How do you grip a protein surface made of an acidic, hydroxyl-rich helix and the edge of a β-sheet? The strand presents backbone groups that can take hydrogen-bond partners, while the helix presents polar side chains that are already comfortable in water. That is the problem at this site on an acylphosphatase from the willistoni subgroup of fruit flies, and our binder is a nanobody. Every structure and every effect on binding here is computed, and none has been tested experimentally.

Here is the target: MGIPDIRQLITLEFEVFGHVQGLNFTKDTRERCTKLGITGWVKNSKQGTIVGKMQGPKEEVEKMVTWISSEGPPGCQIDRCDLRCQSNLNRLDYKDFAIRF

And here is the starting nanobody: QVQLQESGGGLVQAGGSLRLSCAASGSISNFILLGWYRQAPGKLRELVAAIFSGGSLKYADSVKGRFTISRDNAKNTVYLQMNSLKAEDTAVYYCNAILRGRGRIDHYWGQGTQVTVSS

Computed backbone of the complex, before any changes:
Amino acid sequence: MGIPDIRQLITLEFEVFGHVQGLNFTKDTRERCTKLGITGWVKNSKQGTIVGKMQGPKEEVEKMVTWISSEGPPGCQIDRCDLRCQSNLNRLDYKDFAIRF
Amino acid sequence: QVQLQESGGGLVQAGGSLRLSCAASGSISNFILLGWYRQAPGKLRELVAAIFSGGSLKYADSVKGRFTISRDNAKNTVYLQMNSLKAEDTAVYYCNAILRGRGRIDHYWGQGTQVTVSS
């Protein structure tokens, strides 16, 4: 039993617009979120965007927000990133970070 | 909304120096990233240098040690100092600002300025 982590947990939903599909965006997002201890899910949408939900410590989620809105995987071109339903959490709703279909 | 205008491009001999400027016509205080990209004919646009909101800097490997990104808050301007220029640096250079608003993060781009390095 370790010292409790008192970092604030947050949840948010995101949608990434641009030339973003077909470039391993979902795989790279899962890998990065898993490494950062962020749970949730990501998928390719029918509208050609990347959509998902992230839950975790605010600091780590903000690192992902920076990456999905500025860099993304090689070859993508990001035009806009929408962030929705951001709020504080007391506990995570997911056990891992998964790609959905 | 923000508009970005690049200046300072031109023709320069290899080994020379050039300073690009990017003037913003609106607030950039909520930036995630301020940066420079470049695109040569037949190639993909690539990141050259960036300033992140936390103050960290990022450079493409091909320009490290030769290029320096900076900003002047009073003039609302981002600079790219390019030293020891090489023919491979020939490209159109674009200023980029990524701004976080309420519930939305948008990319803004300038129209580009040509840099040509002659041997």
């Amino acid at each position: 039993m370790g010292i409790p982590d008192i970092r604030q947990l947050i949840t948010l939903e995101f949608e990434v617009f641009g030339h973003v599909q077909g470039l391993n965006f979902t795989k790279d997002t899962r890998e990065r979120c898993t490494k950062l201890g962020i749970t949730g899910w990501v998928k390719n949408s029918k509208q050609g965007t990347i959509v998902g939900k992230m839950q975790g410590p605010k600091e780590e989620v903000e690192k992902m927000v920076t990456w999905i809105s500025s860099e993304g995987p090689p070859g993508c071109q990001i035009d806009r990133c929408d962030l929705r339903c951001q709020s504080n959490l007391n506990r995570l709703d997911y056990k891992d970070f998964a790609i959905r279909f | 909304q923000v508009q970005l205008q690049e200046s300072g491009g031109g023709l320069v001999q290899a080994g020379g120096s050039l300073r690009l400027s990017c003037a913003a016509s609106g607030s950039i205080s909520n930036f995630i990233l301020l940066g420079w990209y470049r695109q040569a004919p037949g190639k993909l646009r690539e990141l050259v240098a960036a300033i992140f909101s936390g103050g960290s800097l990022k450079y493409a490997d091909s320009v490290k040690g030769r290029f320096t990104i900076s900003r002047d808050n009073a003039k609302n301007t981002v600079y790219l100092q390019m030293n020891s220029l090489k023919a491979e640096d020939t490209a159109v250079y674009y200023c980029n600002a990524i701004l976080r608003g309420r519930g939305r993060i948008d990319h803004y781009w300038g129209q580009g300025t040509q840099v040509t390095v002659s041997s």

Numbering runs sequentially along each chain, not by an antibody scheme. The binder's CDR3 lies along the strand, where G103, I105 and H107 pair backbone to backbone with target L83, C81 and D79, respectively. On the helix, binder I32 and F52 rest against target T66, and binder I98 against target S70. Salt bridges join binder R100 to target E62, and binder K58 to target E71. This design is the current lead, and each mutant is built from and compared with whichever design holds that place.

We begin with I98R, in CDR3. Owing to this edit, the complex is predicted to weaken greatly. Isoleucine sits against target S70, whereas with arginine no reliable binding arrangement emerges. A long, charged side chain probably has too little room so near the helix.

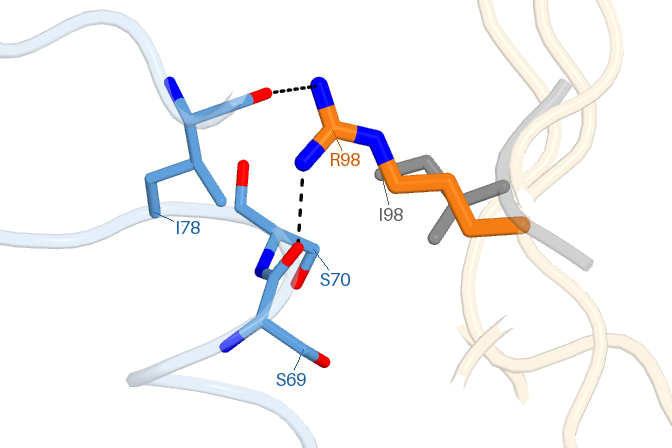
I98R is shown near target S69, S70 and I78, with the old side chain gray, the new one orange and target residues blue. Each close-up shows one of several predicted models, with close polar atoms joined by dashes; only those that persist from model to model count as bonds in the text.

When introduced into this binder, I32F/R100Y/G103P/D106Q severely impairs predicted binding. The nanobody can no longer be placed with confidence. Tyrosine cannot keep the salt bridge to target E62, and proline constrains a backbone that pairs with target L83, but we cannot apportion the blame.

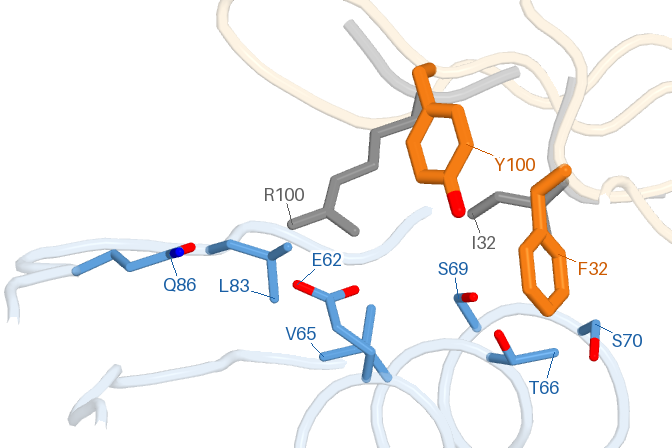
I32F and R100Y are laid onto the earlier pose, near target E62, T66 and S70.

For the mutant I98T/R100W/I105A/D106Q, the computed verdict is strongly destabilizing for binding. It removes the charge facing target E62 and shrinks the side chains touching target S69, S70 and L83. Any of those losses might matter, and no dependable complex is available to distinguish them.

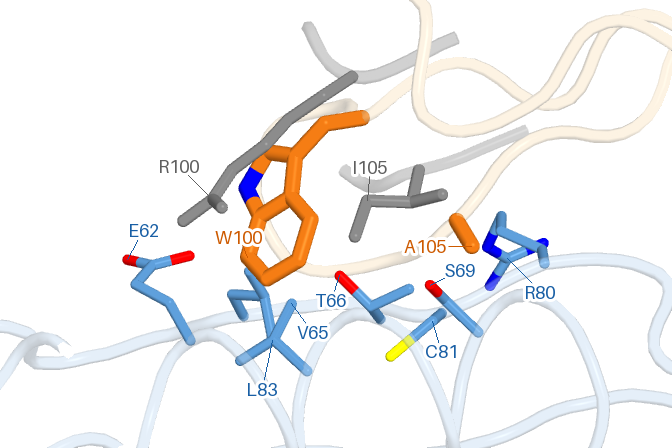
R100W and I105A appear on the earlier pose, beside target E62, S69 and L83.

Our model suggests that R104E greatly hinders recognition of the target. Binder R104 lies against target R80, positive beside positive, so you might expect a charge reversal to help. Yet the mutant finds no convincing pose. Perhaps the packing between arginines outweighs their repulsion, though the contacts alone do not explain so large a loss.

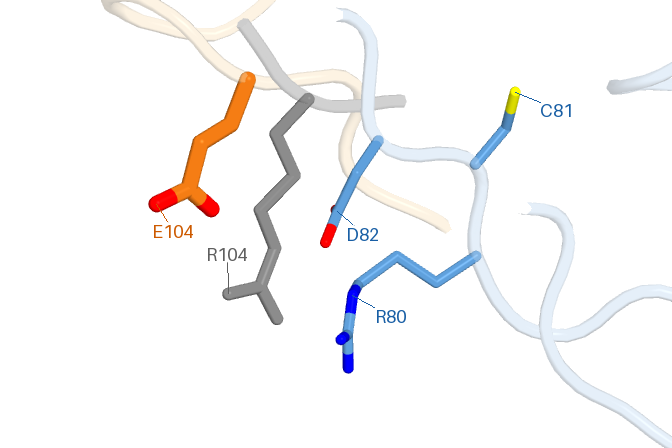
R104E is overlaid on the earlier pose with target R80, C81 and D82.

Owing to I32Q/F52Y/R104S/H107F, the modelled complex weakens sharply. Both binder residues on target T66 become more polar, the partner of target R80 is shortened, and the histidine's hydrogen-bonding ring is replaced. The resulting placement is too uncertain to interpret.

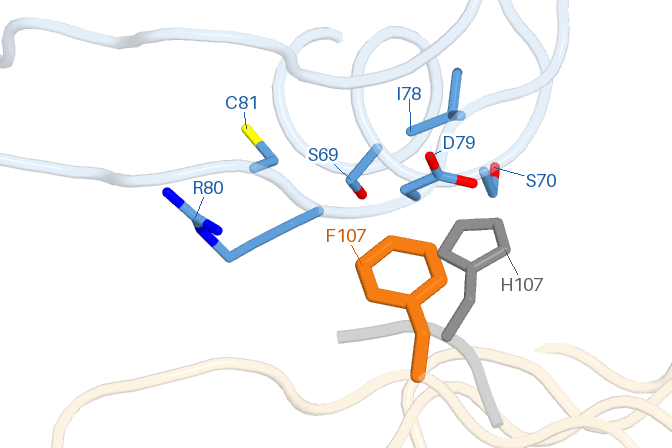
H107F from this combination is laid onto the earlier pose, near target S69, I78 and D79.

Introduced alone, H107F severely impairs predicted binding. Binder H107 nestles against target I78 and D79, and its side chain hydrogen-bonds to the backbone of target S69 and I78, linking helix and strand. Phenylalanine offers a ring without those nitrogens, and no trustworthy pose remains. The polar bonds are probably what matters here.

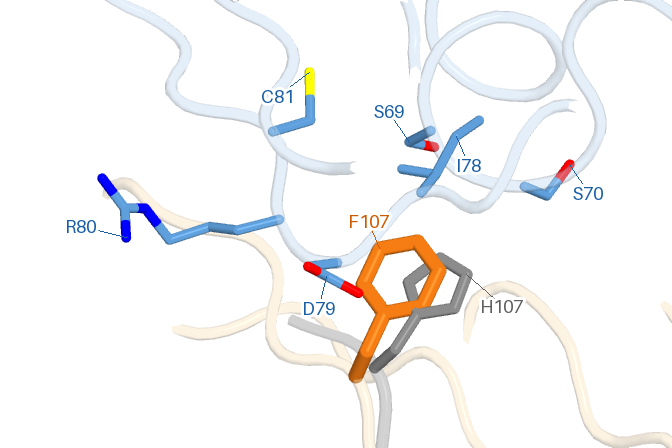
H107F alone is set on the earlier pose among target S69, S70, I78 and D79.

Next is R100Y, and the predicted verdict is strongly destabilizing. Binder R100 pairs with the carboxylate of target E62, while the tyrosine mutant has no well-defined position on the target. We can infer that this charge pair helps anchor CDR3.

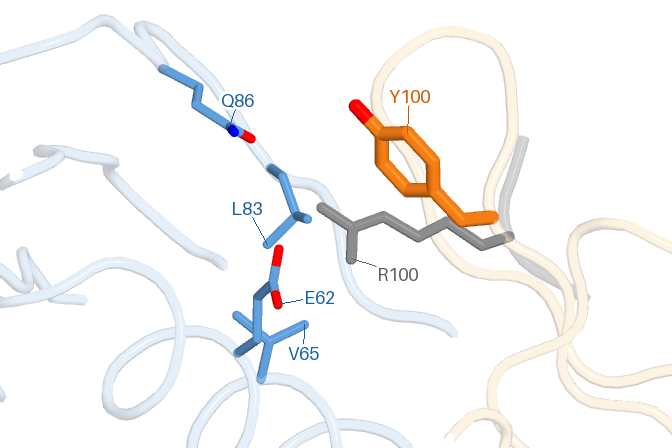
R100Y is shown with target E62, V65, L83 and Q86.

Our model suggests that F52Y/K58F/I105S/D106A badly hinders recognition. It takes away the lysine paired with target E71 and puts a small polar group where isoleucine covers target S69 and L83. Either could be costly, but the edits come together and the new contacts are unresolved.

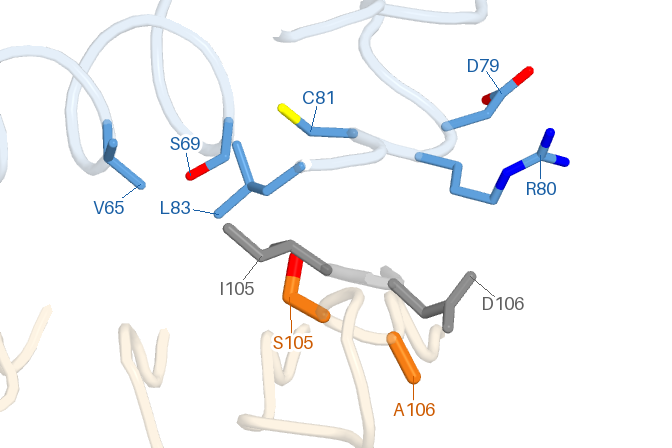
I105S and D106A are placed on the earlier pose beside target S69, D79, R80 and L83.

With I98Y, the complex is expected to weaken greatly. Isoleucine's contact with target S70 gives way to no credible arrangement. Tyrosine and arginine differ chemically, but both are larger than isoleucine, which points toward crowding.

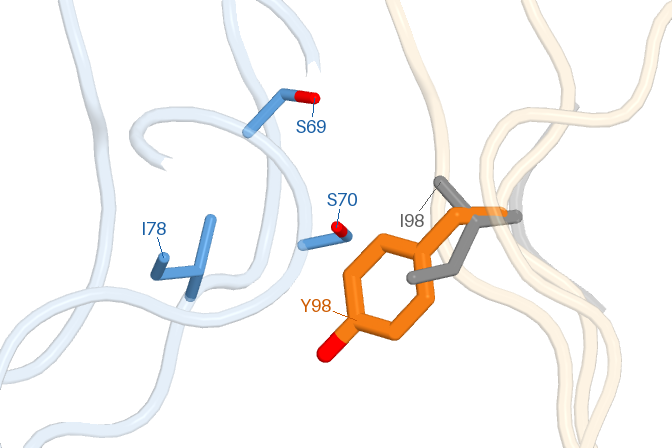
I98Y is shown beside target S69, S70 and I78.

When introduced into this binder, I32A/R100T/G103Y/H107F heavily impairs modelled binding. This time the nanobody docks differently. Binder A32 and T100 touch target E62, with the salt bridge from position 100 gone. Binder Y103 meets target Q8 and N88 instead of pairing with L83, and binder F107 trades the histidine's hydrogen bonds for packing against target V65, S69, C81 and L83. The new contacts apparently cannot make up for the old ones.

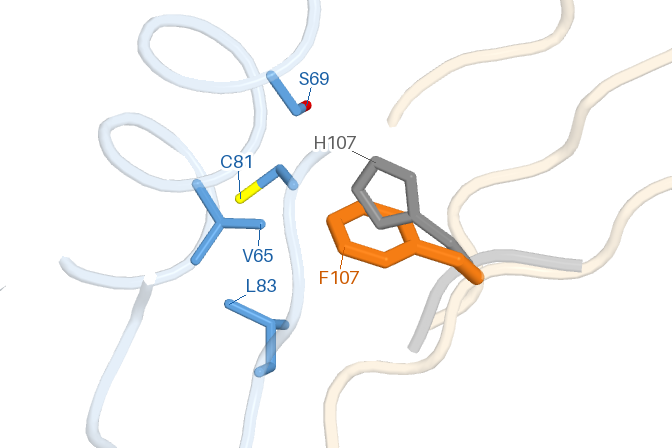
H107F is shown near target V65, S69, C81 and L83, with the old binder laid onto the new pose.

For I98A, the computed verdict is stabilizing for binding. Alanine only grazes target S70, but binder I32 and L33 in CDR1 now close against that serine, and framework L44 reaches target G75. Trimming one side chain seems to let other parts of the binder settle closer. This mutant becomes the current lead.

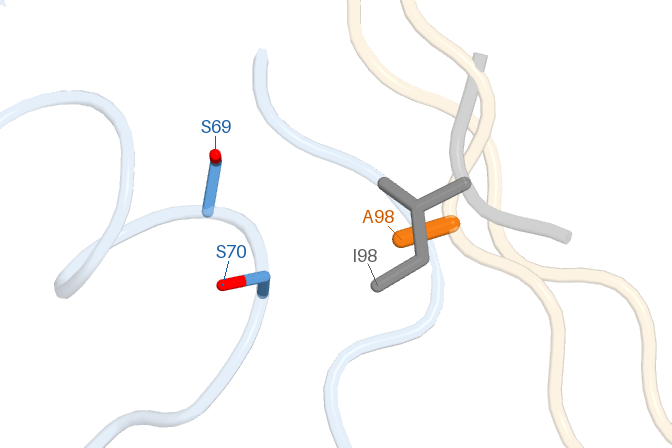
I98A is shown next to target S69 and S70.

Our model suggests that I105V enhances recognition of the target. In the current lead, the isoleucine touches target S69, C81 and L83. Valine keeps only the S69 packing, along with the backbone bond to C81. Fewer contacts do not obviously explain a gain, although a smaller β-branched residue may fit more easily while still favoring a strand. We carry I98A/I105V forward.

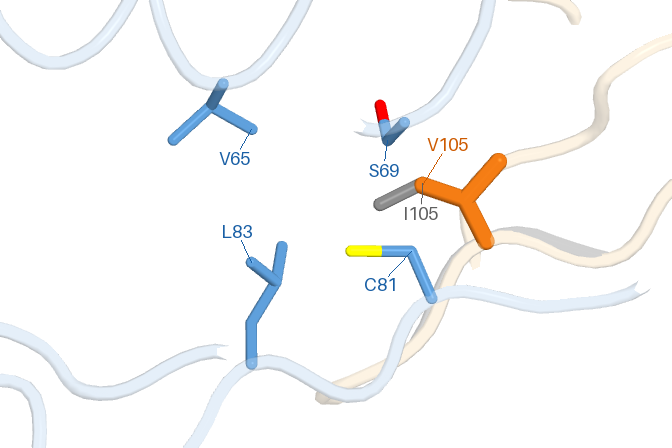
I105V is shown among target V65, S69, C81 and L83.

Owing to L33Q, the predicted complex weakens. Leucine leans on target S70, and glutamine keeps that contact while adding a hydrogen bond to it. An amide must shed water to enter an interface, and the new bond may not repay that cost. The current lead keeps its leucine.

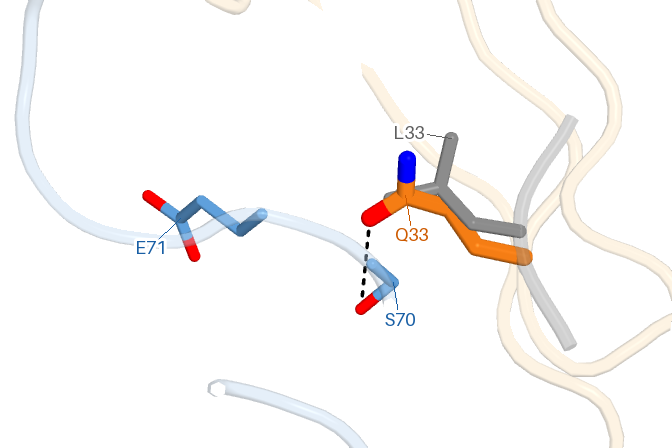
L33Q is shown with target S70 and E71.

Introduced into CDR2, F52W has essentially no effect on predicted binding. Phenylalanine rests on target T66, whereas tryptophan hydrogen-bonds to target S70 and lies against E71. It looks like an even exchange, and the edit is not kept.

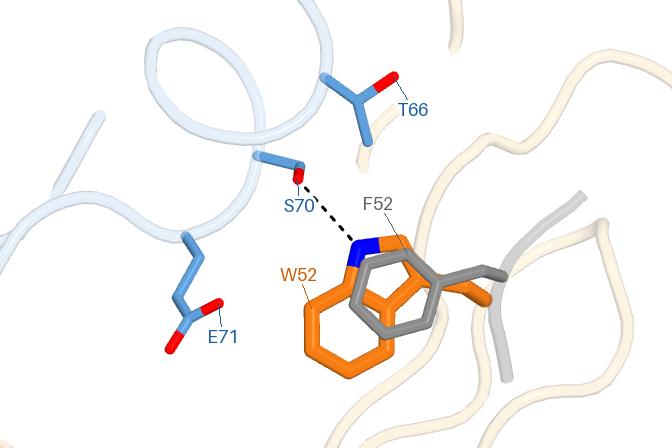
F52W is shown alongside target T66, S70 and E71.

The mutant L33I/A98Q/G103L/R104K is computed to be strongly destabilizing for binding. It alters the binder's contacts with target S70, R80 and L83, and leaves no reliable pose. Renewed bulk at binder position 98 would fit our crowding argument, but the other edits may contribute too.

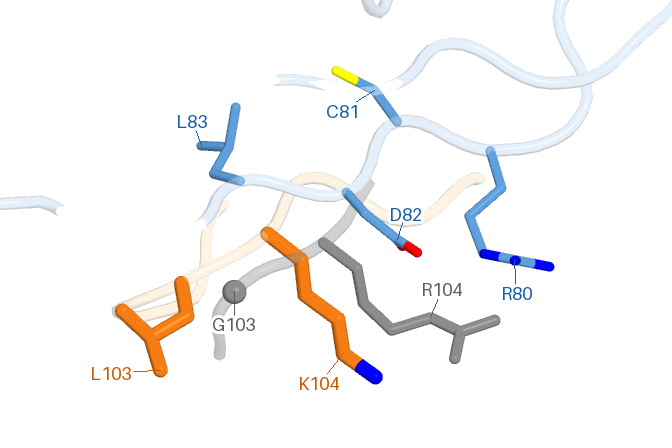
R104K and G103L are shown along target R80, C81, D82 and L83.

Our model suggests that R104L hinders recognition. Leucine relieves the like-charge pairing but gives up the packing on target R80, merely brushing target C81, D82 and L83. Together with the glutamate result, this suggests that arginine's contact is worth its electrostatic price. Binder R104 stays.

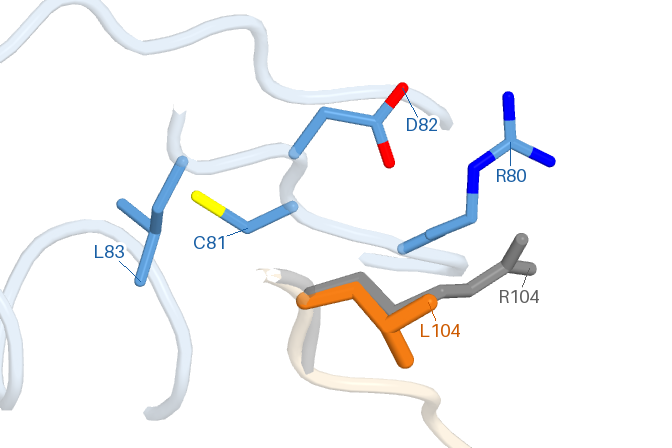
R104L is shown opposite target R80, C81, D82 and L83.

Owing to I32V/L33M/G54D/K58M, the complex is predicted to strengthen. Binder V32 touches target T66 where isoleucine touched S70, and binder M33 extends from target S70 to E71. Binder M58 gives up the salt bridge to target E71, which gains packing from binder F52. Binder position 54 makes no steady contact before or after, and binder L44 leaves target G75. Broader nonpolar coverage of the helix may compensate for the lost charge pair, but no single edit can take the credit. All four are kept.

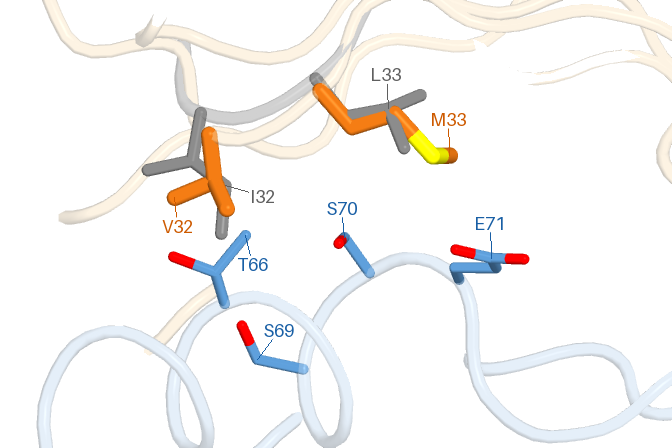
I32V and L33M are shown beside target T66, S69, S70 and E71.

That makes I32V/L33M/G54D/K58M/I98A/I105V the best design overall, with a confidently modelled interface and far better predicted binding than the start.

Its sequence is: QVQLQESGGGLVQAGGSLRLSCAASGSISNFVMLGWYRQAPGKLRELVAAIFSDGSLMYADSVKGRFTISRDNAKNTVYLQMNSLKAEDTAVYYCNAALRGRGRVDHYWGQGTQVTVSS

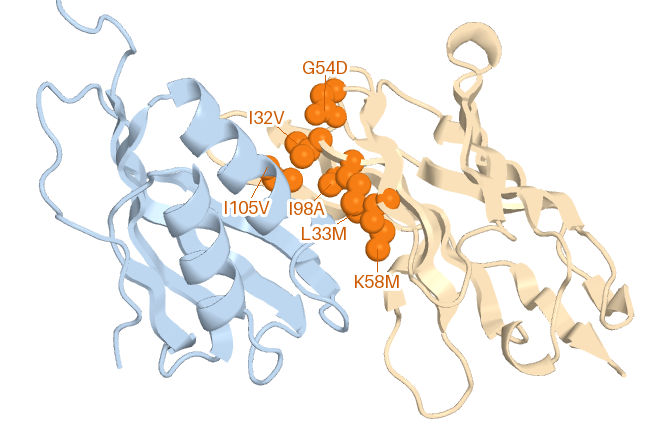
The whole final complex shows the target in pale blue, the binder in pale orange and the side chains that differ from the start as orange spheres.

So what does this target want from a binder? The predictions favor a CDR3 that pairs with the strand edge through binder positions 103, 105 and 107. They favor a compact valine at 105, and a histidine at 107 whose ring bonds to the target backbone. They also favor arginine at binder 100 facing target E62, and arginine at binder 104 against target R80, despite the matching charge.

Along the helix, they favor a small residue at binder 98, with nonpolar side chains at binder 32, 33 and 52 covering target T66, S70 and E71. Phenylalanine and tryptophan serve about equally at 52, and the salt bridge from binder 58 appears dispensable, at least alongside the accompanying edits. By these predictions, the things to avoid in the binder are bulk at 98, a polar amide at 33, trading away either of those arginines, and a ring at 107 that cannot hydrogen-bond.